The target was methylated-DNA--protein-cysteine methyltransferase.

Target sequence: MQICYEDIETGVGPLRVGVHEDGRLVRTFFLRGRHKCDMTPDWADAMPDGAARRVAAQLCEYFAGERRSFDLPLDLQGSPFQNKVWRALLDVPFGETASYGDIARRIGAPGLARAVGRANATNPIPVVVPCHRIVGSDRSLTGYGGGLHIKRYLLELEGVLPGTLFSHCG

Starting minibinder sequence: MSEKSLEKFKKVSDEILELLEKGDEEEAKNKSVDLMFDILEKNPDMSVEQFVKEMLKVARENGFGKDLSDEELIDMIFN

Folding the sequences together gives this model.
């Protein structure tokens, strides 16, 4: 199935959004200051009024501080364990955090926090699947595949960390 | 589990136990998680719980952790 993409601007650079023609979100990733990325050679530009533009619109609303949750069908392609972890991440609300141990307990695998961290780092759809909301038990910012500055930016946007002008949580 | 996966599981499990006996805990834990992801990827009908159970079985059969609870042994191998 053809994947179409849209790039959206964020406070930490462009985010590429890849969507199947049937509307399922398959991947997001930050381009780290470059617009073009060789990681998507088979992807096509988004069609006007196509699924990729509709998905990107929700993400634009999120980065503008206008959306706190997503209504998007996802294609999470990974092992059963990875999918358990990623699905558990989806239950961590905007502006809240969980520890790796918390997620391990939620999926019925206490004592496997290291494995949860490994699965979290391989999340194919960051932002929408909120791997940035997982922090160390001391609330330290560790283990983010896109870089700690991106994790900090997302947590500031959500009002978890101080310093964001877009935090309106009460 | 496939025959190829079983061979790798036994070989790498022995290596993991050797690392634990040497006190190389972080390397052993990382290697355990690496093995888990590799085996589960190649054996989609196998659960994480089944993988953990098999690893504990290997540890017990080699006399490792005889005074430890399953929870304590899981922490030593994976956490």
């Amino acid at each position: 199935m053809q994947i179409c993409y849209e790039d959206i601007e964020t406070g930490v650079g462009p985010l590429r959004v890849g969507v199947h023609e049937d509307g399922r979100l398959v991947r997001t990733f930050f381009l780290r200051g470059r617009h073009k990325c060789d990681m998507t050679p088979d992807w096509a530009d988004a069609m006007p009024d196509g699924a990729a533009r509709r998905v990107a619109a929700q993400l634009c609303e999120y980065f503008a501080g206008e959306r706190r949750s997503f209504d998007l069908p996802l294609d999470l392609q990974g092992s059963p364990f990875q999918n358990k972890v990623w699905r558990a991440l989806l239950d961590v609300p905007f502006g809240e955090t969980a520890s790796y141990g918390d997620i391990a307990r939620r999926i019925g695998a206490p004592g496997l926090a290291r494995a949860v961290g490994r699965a979290n780092a391989t999340n194919p759809i960051p932002v929408v699947v909120p791997c940035h909301r997982i922090v160390g038990s001391d609330r330290s910012l560790t283990g983010y595949g896109g870089g700690l500055h991106i994790k900090r930016y997302l947590l500031e946007l959500e009002g978890v960390l101080p310093g964001t002008l877009f935090s309106h949580c009460g | 589990m496939s025959e190829k996966s079983l061979e790798k599981f036994k070989k790498v499990s022995d290596e993991i136990l050797e690392l634990l006996e040497k006190g190389d805990e972080e390397e052993a834990k990382n290697k355990s998680v690496d093995l888990m992801f590799d085996i589960l990827e190649k054996n989609p009908d196998m659960s994480v719980e089944q993988f953990v159970k098999e690893m504990l079985k290997v540890a017990r059969e080699n006399g490792f952790g005889k005074d430890l609870s399953d929870e304590e042994l899981i922490d030593m191998i994976f956490n």

Every structure and binding outcome described here was computed rather than measured.

## Candidate 1: P44M

The binder's P44 lay in a loop and just grazed the target's P80. On this prediction, P44M would make binding weaker. M44 made no lasting contact, and the binder's F37 lost its packing against target A119. The rigid proline may have helped position the neighbouring helix. The starting sequence remained the working design.

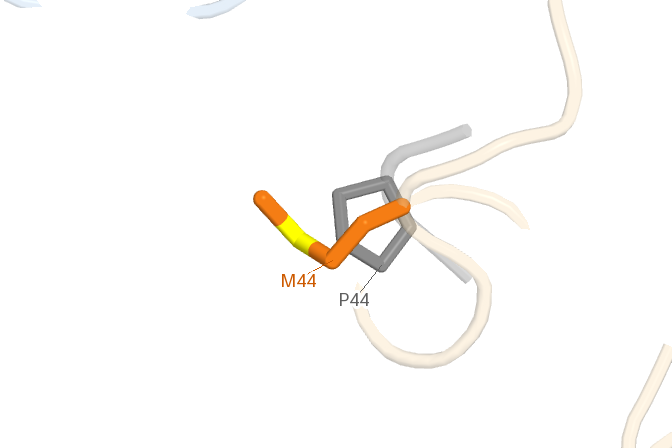
P44M, with the old binder laid onto the new pose, the old side chain gray and the new one orange; target residues, blue in close-ups, are too distant to appear. Each close-up shows one of several predicted models, with close polar atoms joined by dashes; some don't hold up in repeat predictions, and the text doesn't count them.

## Candidate 2: N30I+D34A

On binder helix 2, N30 hydrogen-bonded to target R114, and D34 formed a salt bridge with target R118. The prediction flagged N30I+D34A as probably binding far more loosely than the working design, and it was dropped. The candidate could not be placed reliably on the target. Nonpolar side chains presumably deprived the arginines of their polar partners, although the two changes could not be weighed separately.

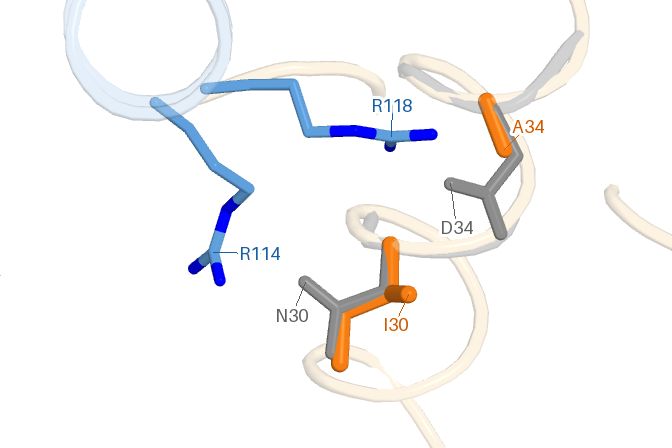
N30I+D34A laid onto the earlier pose, with target R114 and R118.

## Candidate 3: F78M+N79V

F78, on binder helix 4, rested against target L112, while the terminal N79 touched target G111 and hydrogen-bonded to the backbone of target A113. As a result of F78M+N79V, much of the predicted affinity was lost, and neither change was kept. No dependable binding arrangement emerged. Removing the aromatic ring, the amide or both may have unfastened this end of the binder.

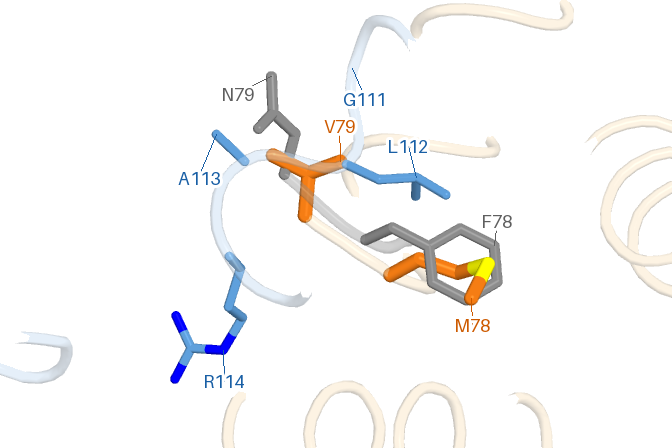
F78M+N79V with target G111, L112, A113 and R114.

## Candidate 4: F37P

F37, on binder helix 2, nestled among target F81, Q82, A115, R118 and A119. Carrying F37P, the binder formed a far weaker modelled interaction than the working design, and the change was rejected. Its position on the target was uncertain. Proline lacks the backbone hydrogen-bond donor that a helix uses, so it probably distorted the helix as well as removing a broad contact.

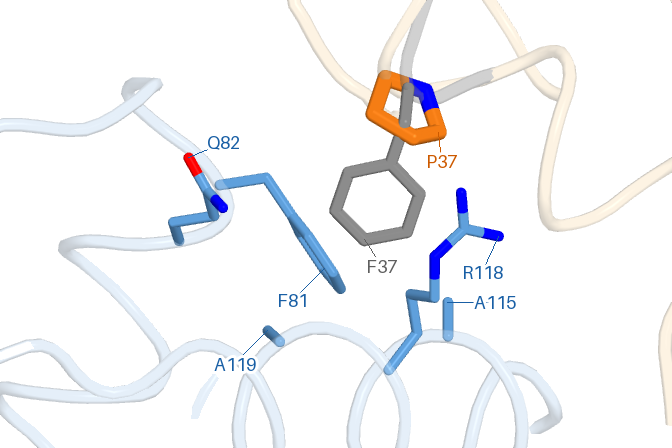
F37P laid onto the earlier pose, with target F81, Q82, A115, R118 and A119.

## Candidate 5: P44K+I74L

The binder's loop residue P44 brushed target P80, and I74 on helix 4 lay against target G111. By this calculation, P44K+I74L would weaken binding, so the working design stood. L74 still reached G111, whereas K44 found no stable partner. Both candidates lacking P44 had fared worse, which suggested a role for the proline, although I74L could also have contributed.

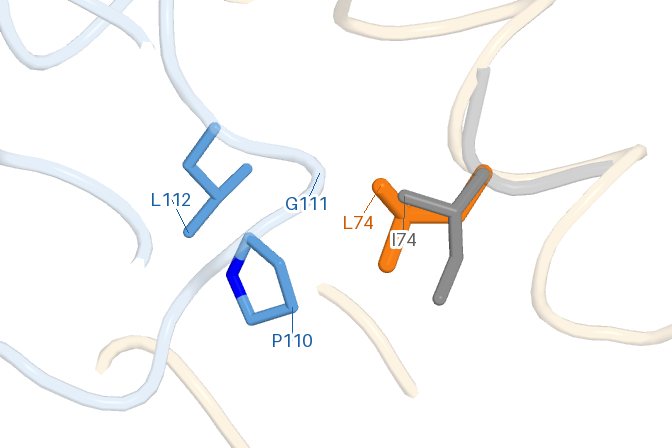
I74L with target P110, G111 and L112.

## Candidate 6: F37M

This change replaced the helix 2 ring that touched target F81, Q82, A115, R118 and A119. The prediction marked F37M as probably tighter binding, and it became the working design. M37 kept those contacts except A115. Elsewhere, binder N30 gained a hydrogen bond to target R118, and binder L40 met target F81. The slimmer, flexible methionine apparently preserved the nonpolar packing while letting its neighbours settle closer.

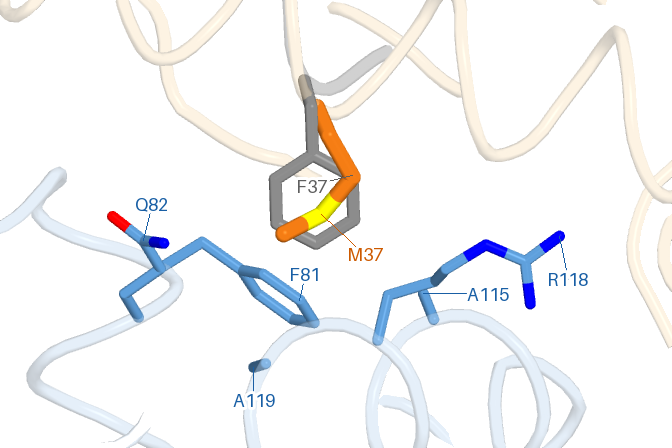
F37M with target F81, Q82, A115, R118 and A119.

## Candidate 7: E26T+E41L

On binder helix 2, E26 formed a salt bridge with target R114, and E41 skimmed target S79. With E26T+E41L, computed affinity fell sharply, and the pair was discarded. Neither new residue held a target contact. The lost salt bridge seemed the likelier cause, especially as binder K29 placed a positive charge near R114, but E26T was never tested alone.

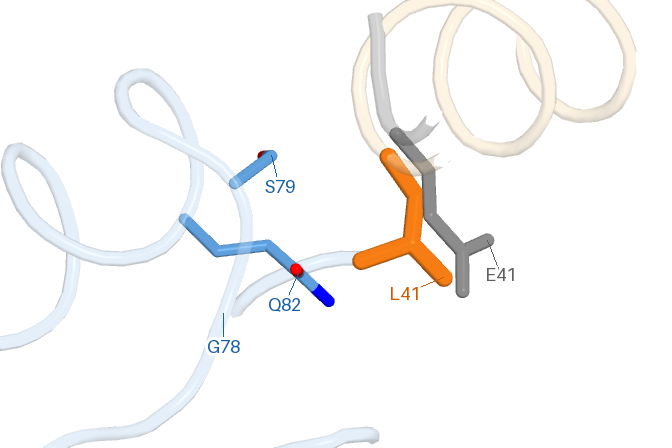
E41L with target G78, S79 and Q82.

## Candidate 8: M37F+M46F

The binder's M37 touched target F81, Q82, R118 and A119, while its loop residue M46 had no consistent contact. Carrying M37F+M46F, the binder was expected to interact more weakly than the working design, which was retained. The restored F37 regained A115 but missed Q82, and F46 engaged nothing steadily. Binder N30 lost its bond to R118, and binder L40 parted from F81. This reversal supported the idea that methionine at 37 accommodated its neighbours better.

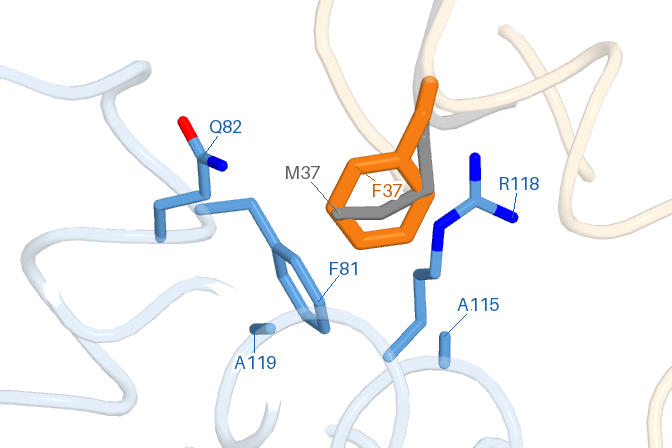
M37F with target F81, Q82, A115, R118 and A119.

## Candidate 9: E49Y

E49, on binder helix 3, made only glancing contact with target K84 and G108. On this prediction, E49Y would make binding far weaker, and it was not adopted. Y49 had no persistent target contact. Attraction between the glutamate and K84 may have mattered, but such faint contacts did not explain so large a loss.

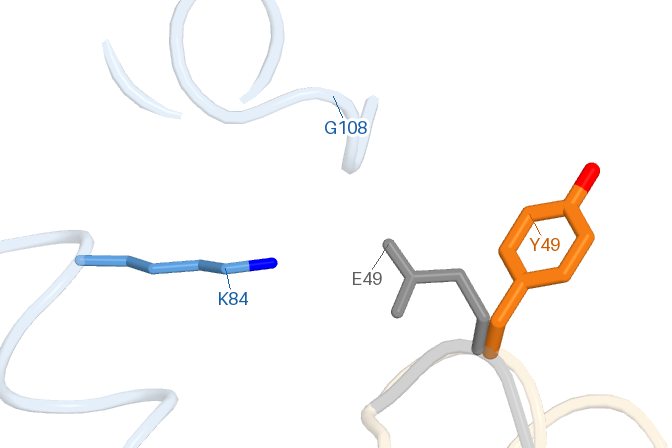
E49Y with target K84 and G108.

## Candidate 10: N30D+M37T

On binder helix 2, N30 hydrogen-bonded to target R114 and R118, and M37 lay against target F81, Q82, R118 and A119. The calculation flagged N30D+M37T as probably looser than the working design, and it was set aside. The binder sat differently, with D30 forming a salt bridge to R118 and T37 touching target P80 and F81. The new charge pair perhaps could not offset the lost R114 bond and threonine's shorter reach.

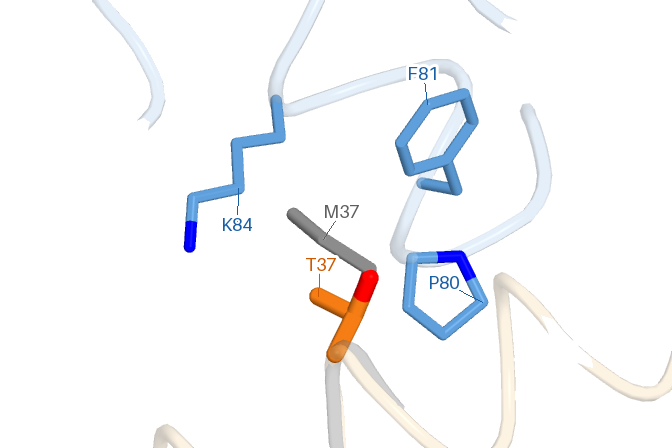
M37T, with the old binder laid onto the new pose, beside target P80, F81 and K84.

## Candidate 11: M46F+V48A

The binder's loop residue M46 had no regular target partner, while V48 on helix 3 leaned on target F81. As a result of M46F+V48A, predicted affinity was gained, and both changes joined F37M in the working design. A48 still touched F81, and F46 made no lasting contact, so the contacts did not explain the gain. Alanine may have eased the fit against F81, or phenylalanine may have steadied the loop. M46F had also appeared in candidate 8, but neither change was tried alone.

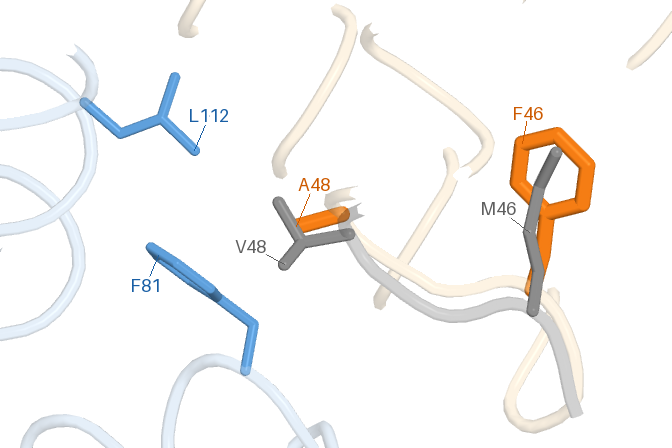
M46F+V48A with target F81 and L112.

## Candidate 12: N43H

N43 occupied a binder loop without any sustained target contact. Carrying N43H, the binder formed a modelled interaction that roughly matched that of the working design, and N43 was retained. H43 likewise found no partner, which probably explained the tolerance.

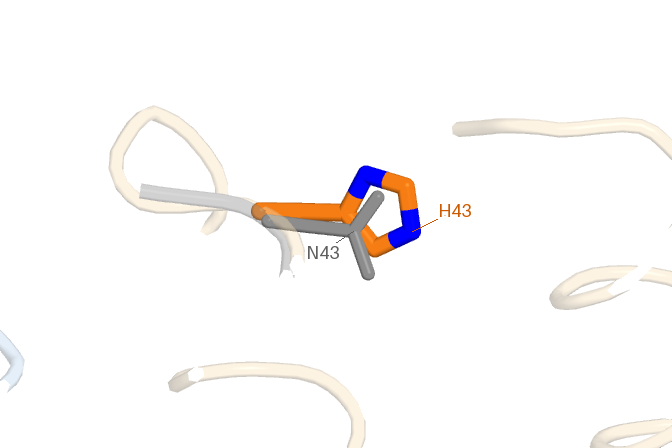
N43H, with no target residue near enough to be drawn.

## Candidate 13: V52F

V52, on binder helix 3, sat against target L112. According to the prediction, V52F would make binding much weaker, so valine stayed. F52 still touched L112, but the binder adopted a different pose. The ring was probably too bulky for the space that valine had filled.

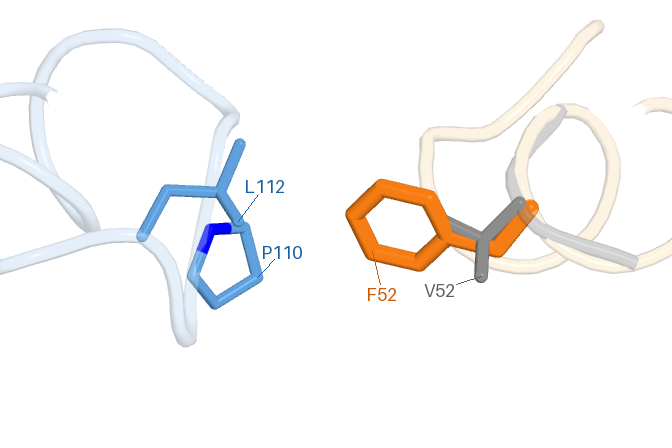
V52F, with the old binder laid onto the new pose, beside target P110 and L112.

## Candidate 14: N79A

In the working design, the terminal N79 rested on target G111. The prediction marked N79A as probably indistinguishable in binding, and it was not carried forward. A79 instead made a hydrogen bond through its backbone to target R114. The amide thus appeared dispensable here, hinting that candidate 3 had suffered from losing F78 or from introducing a branched valine.

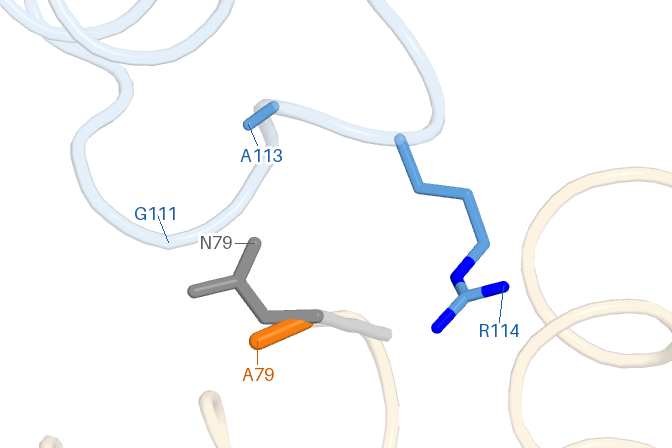
N79A with target G111, A113 and R114.

## Candidate 15: E41N

E41, on binder helix 2, only just reached target S79. With E41N, computed affinity was essentially neither gained nor lost, and the working design was unchanged. N41 lightly brushed target S79 and Q82. A negative charge seemed unnecessary here, consistent with E26T causing the loss in candidate 7, although a cost from leucine at 41 remained possible.

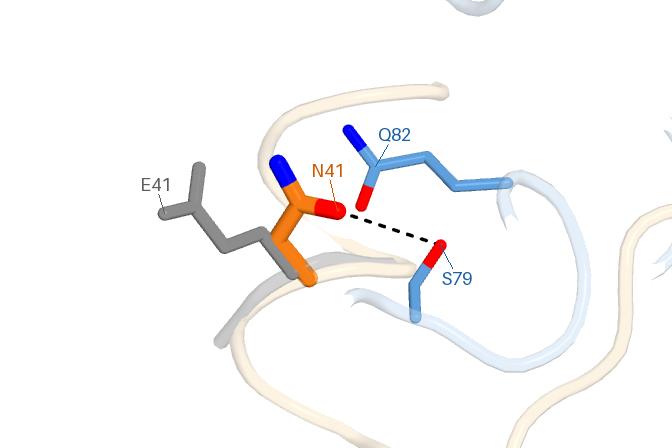
E41N with target S79 and Q82.

## The final design

The best design carried F37M+M46F+V48A. It was predicted to bind more strongly than the starting design, through a confidently modelled interface.

Final sequence: MSEKSLEKFKKVSDEILELLEKGDEEEAKNKSVDLMMDILEKNPDFSAEQFVKEMLKVARENGFGKDLSDEELIDMIFN

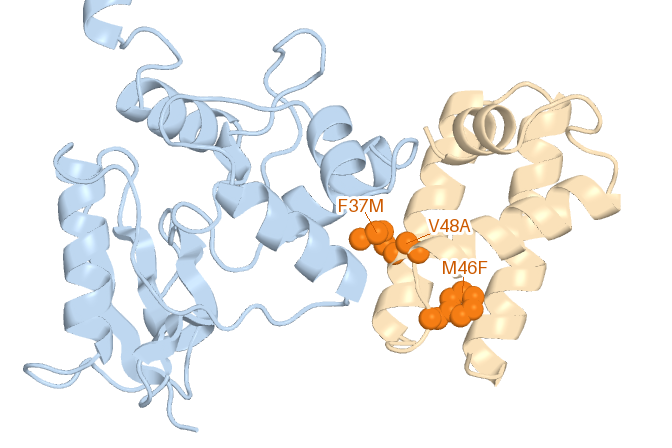
The final complex, with the target pale blue, the binder pale orange and the side chains changed by F37M+M46F+V48A as orange spheres.

## What the predictions favored

Against target R114 and R118, the predictions favored acidic and hydrogen-bonding side chains along binder helix 2. E26 paired with R114, D34 paired with R118, and N30 bonded to both, while V33 packed against the arginines and target A115.

Around target F81 and L112, they favored nonpolar side chains of suitable size. Binder M36, M37, L40 and A48 surrounded F81, with flexible methionine preferred to phenylalanine at 37, and A48 favored in combination with F46. Binder M36, V52 and F78 covered L112, while I74 and N79 lay against target G111.

The predictions argued against stripping away the arginines' polar partners, placing proline at binder position 37, or putting large rings at 49 or 52. They also supported keeping P44 and, less directly, F78. The binder's peripheral positions 41, 43 and 79 tolerated asparagine, histidine and alanine, respectively, with no clear gain in predicted binding.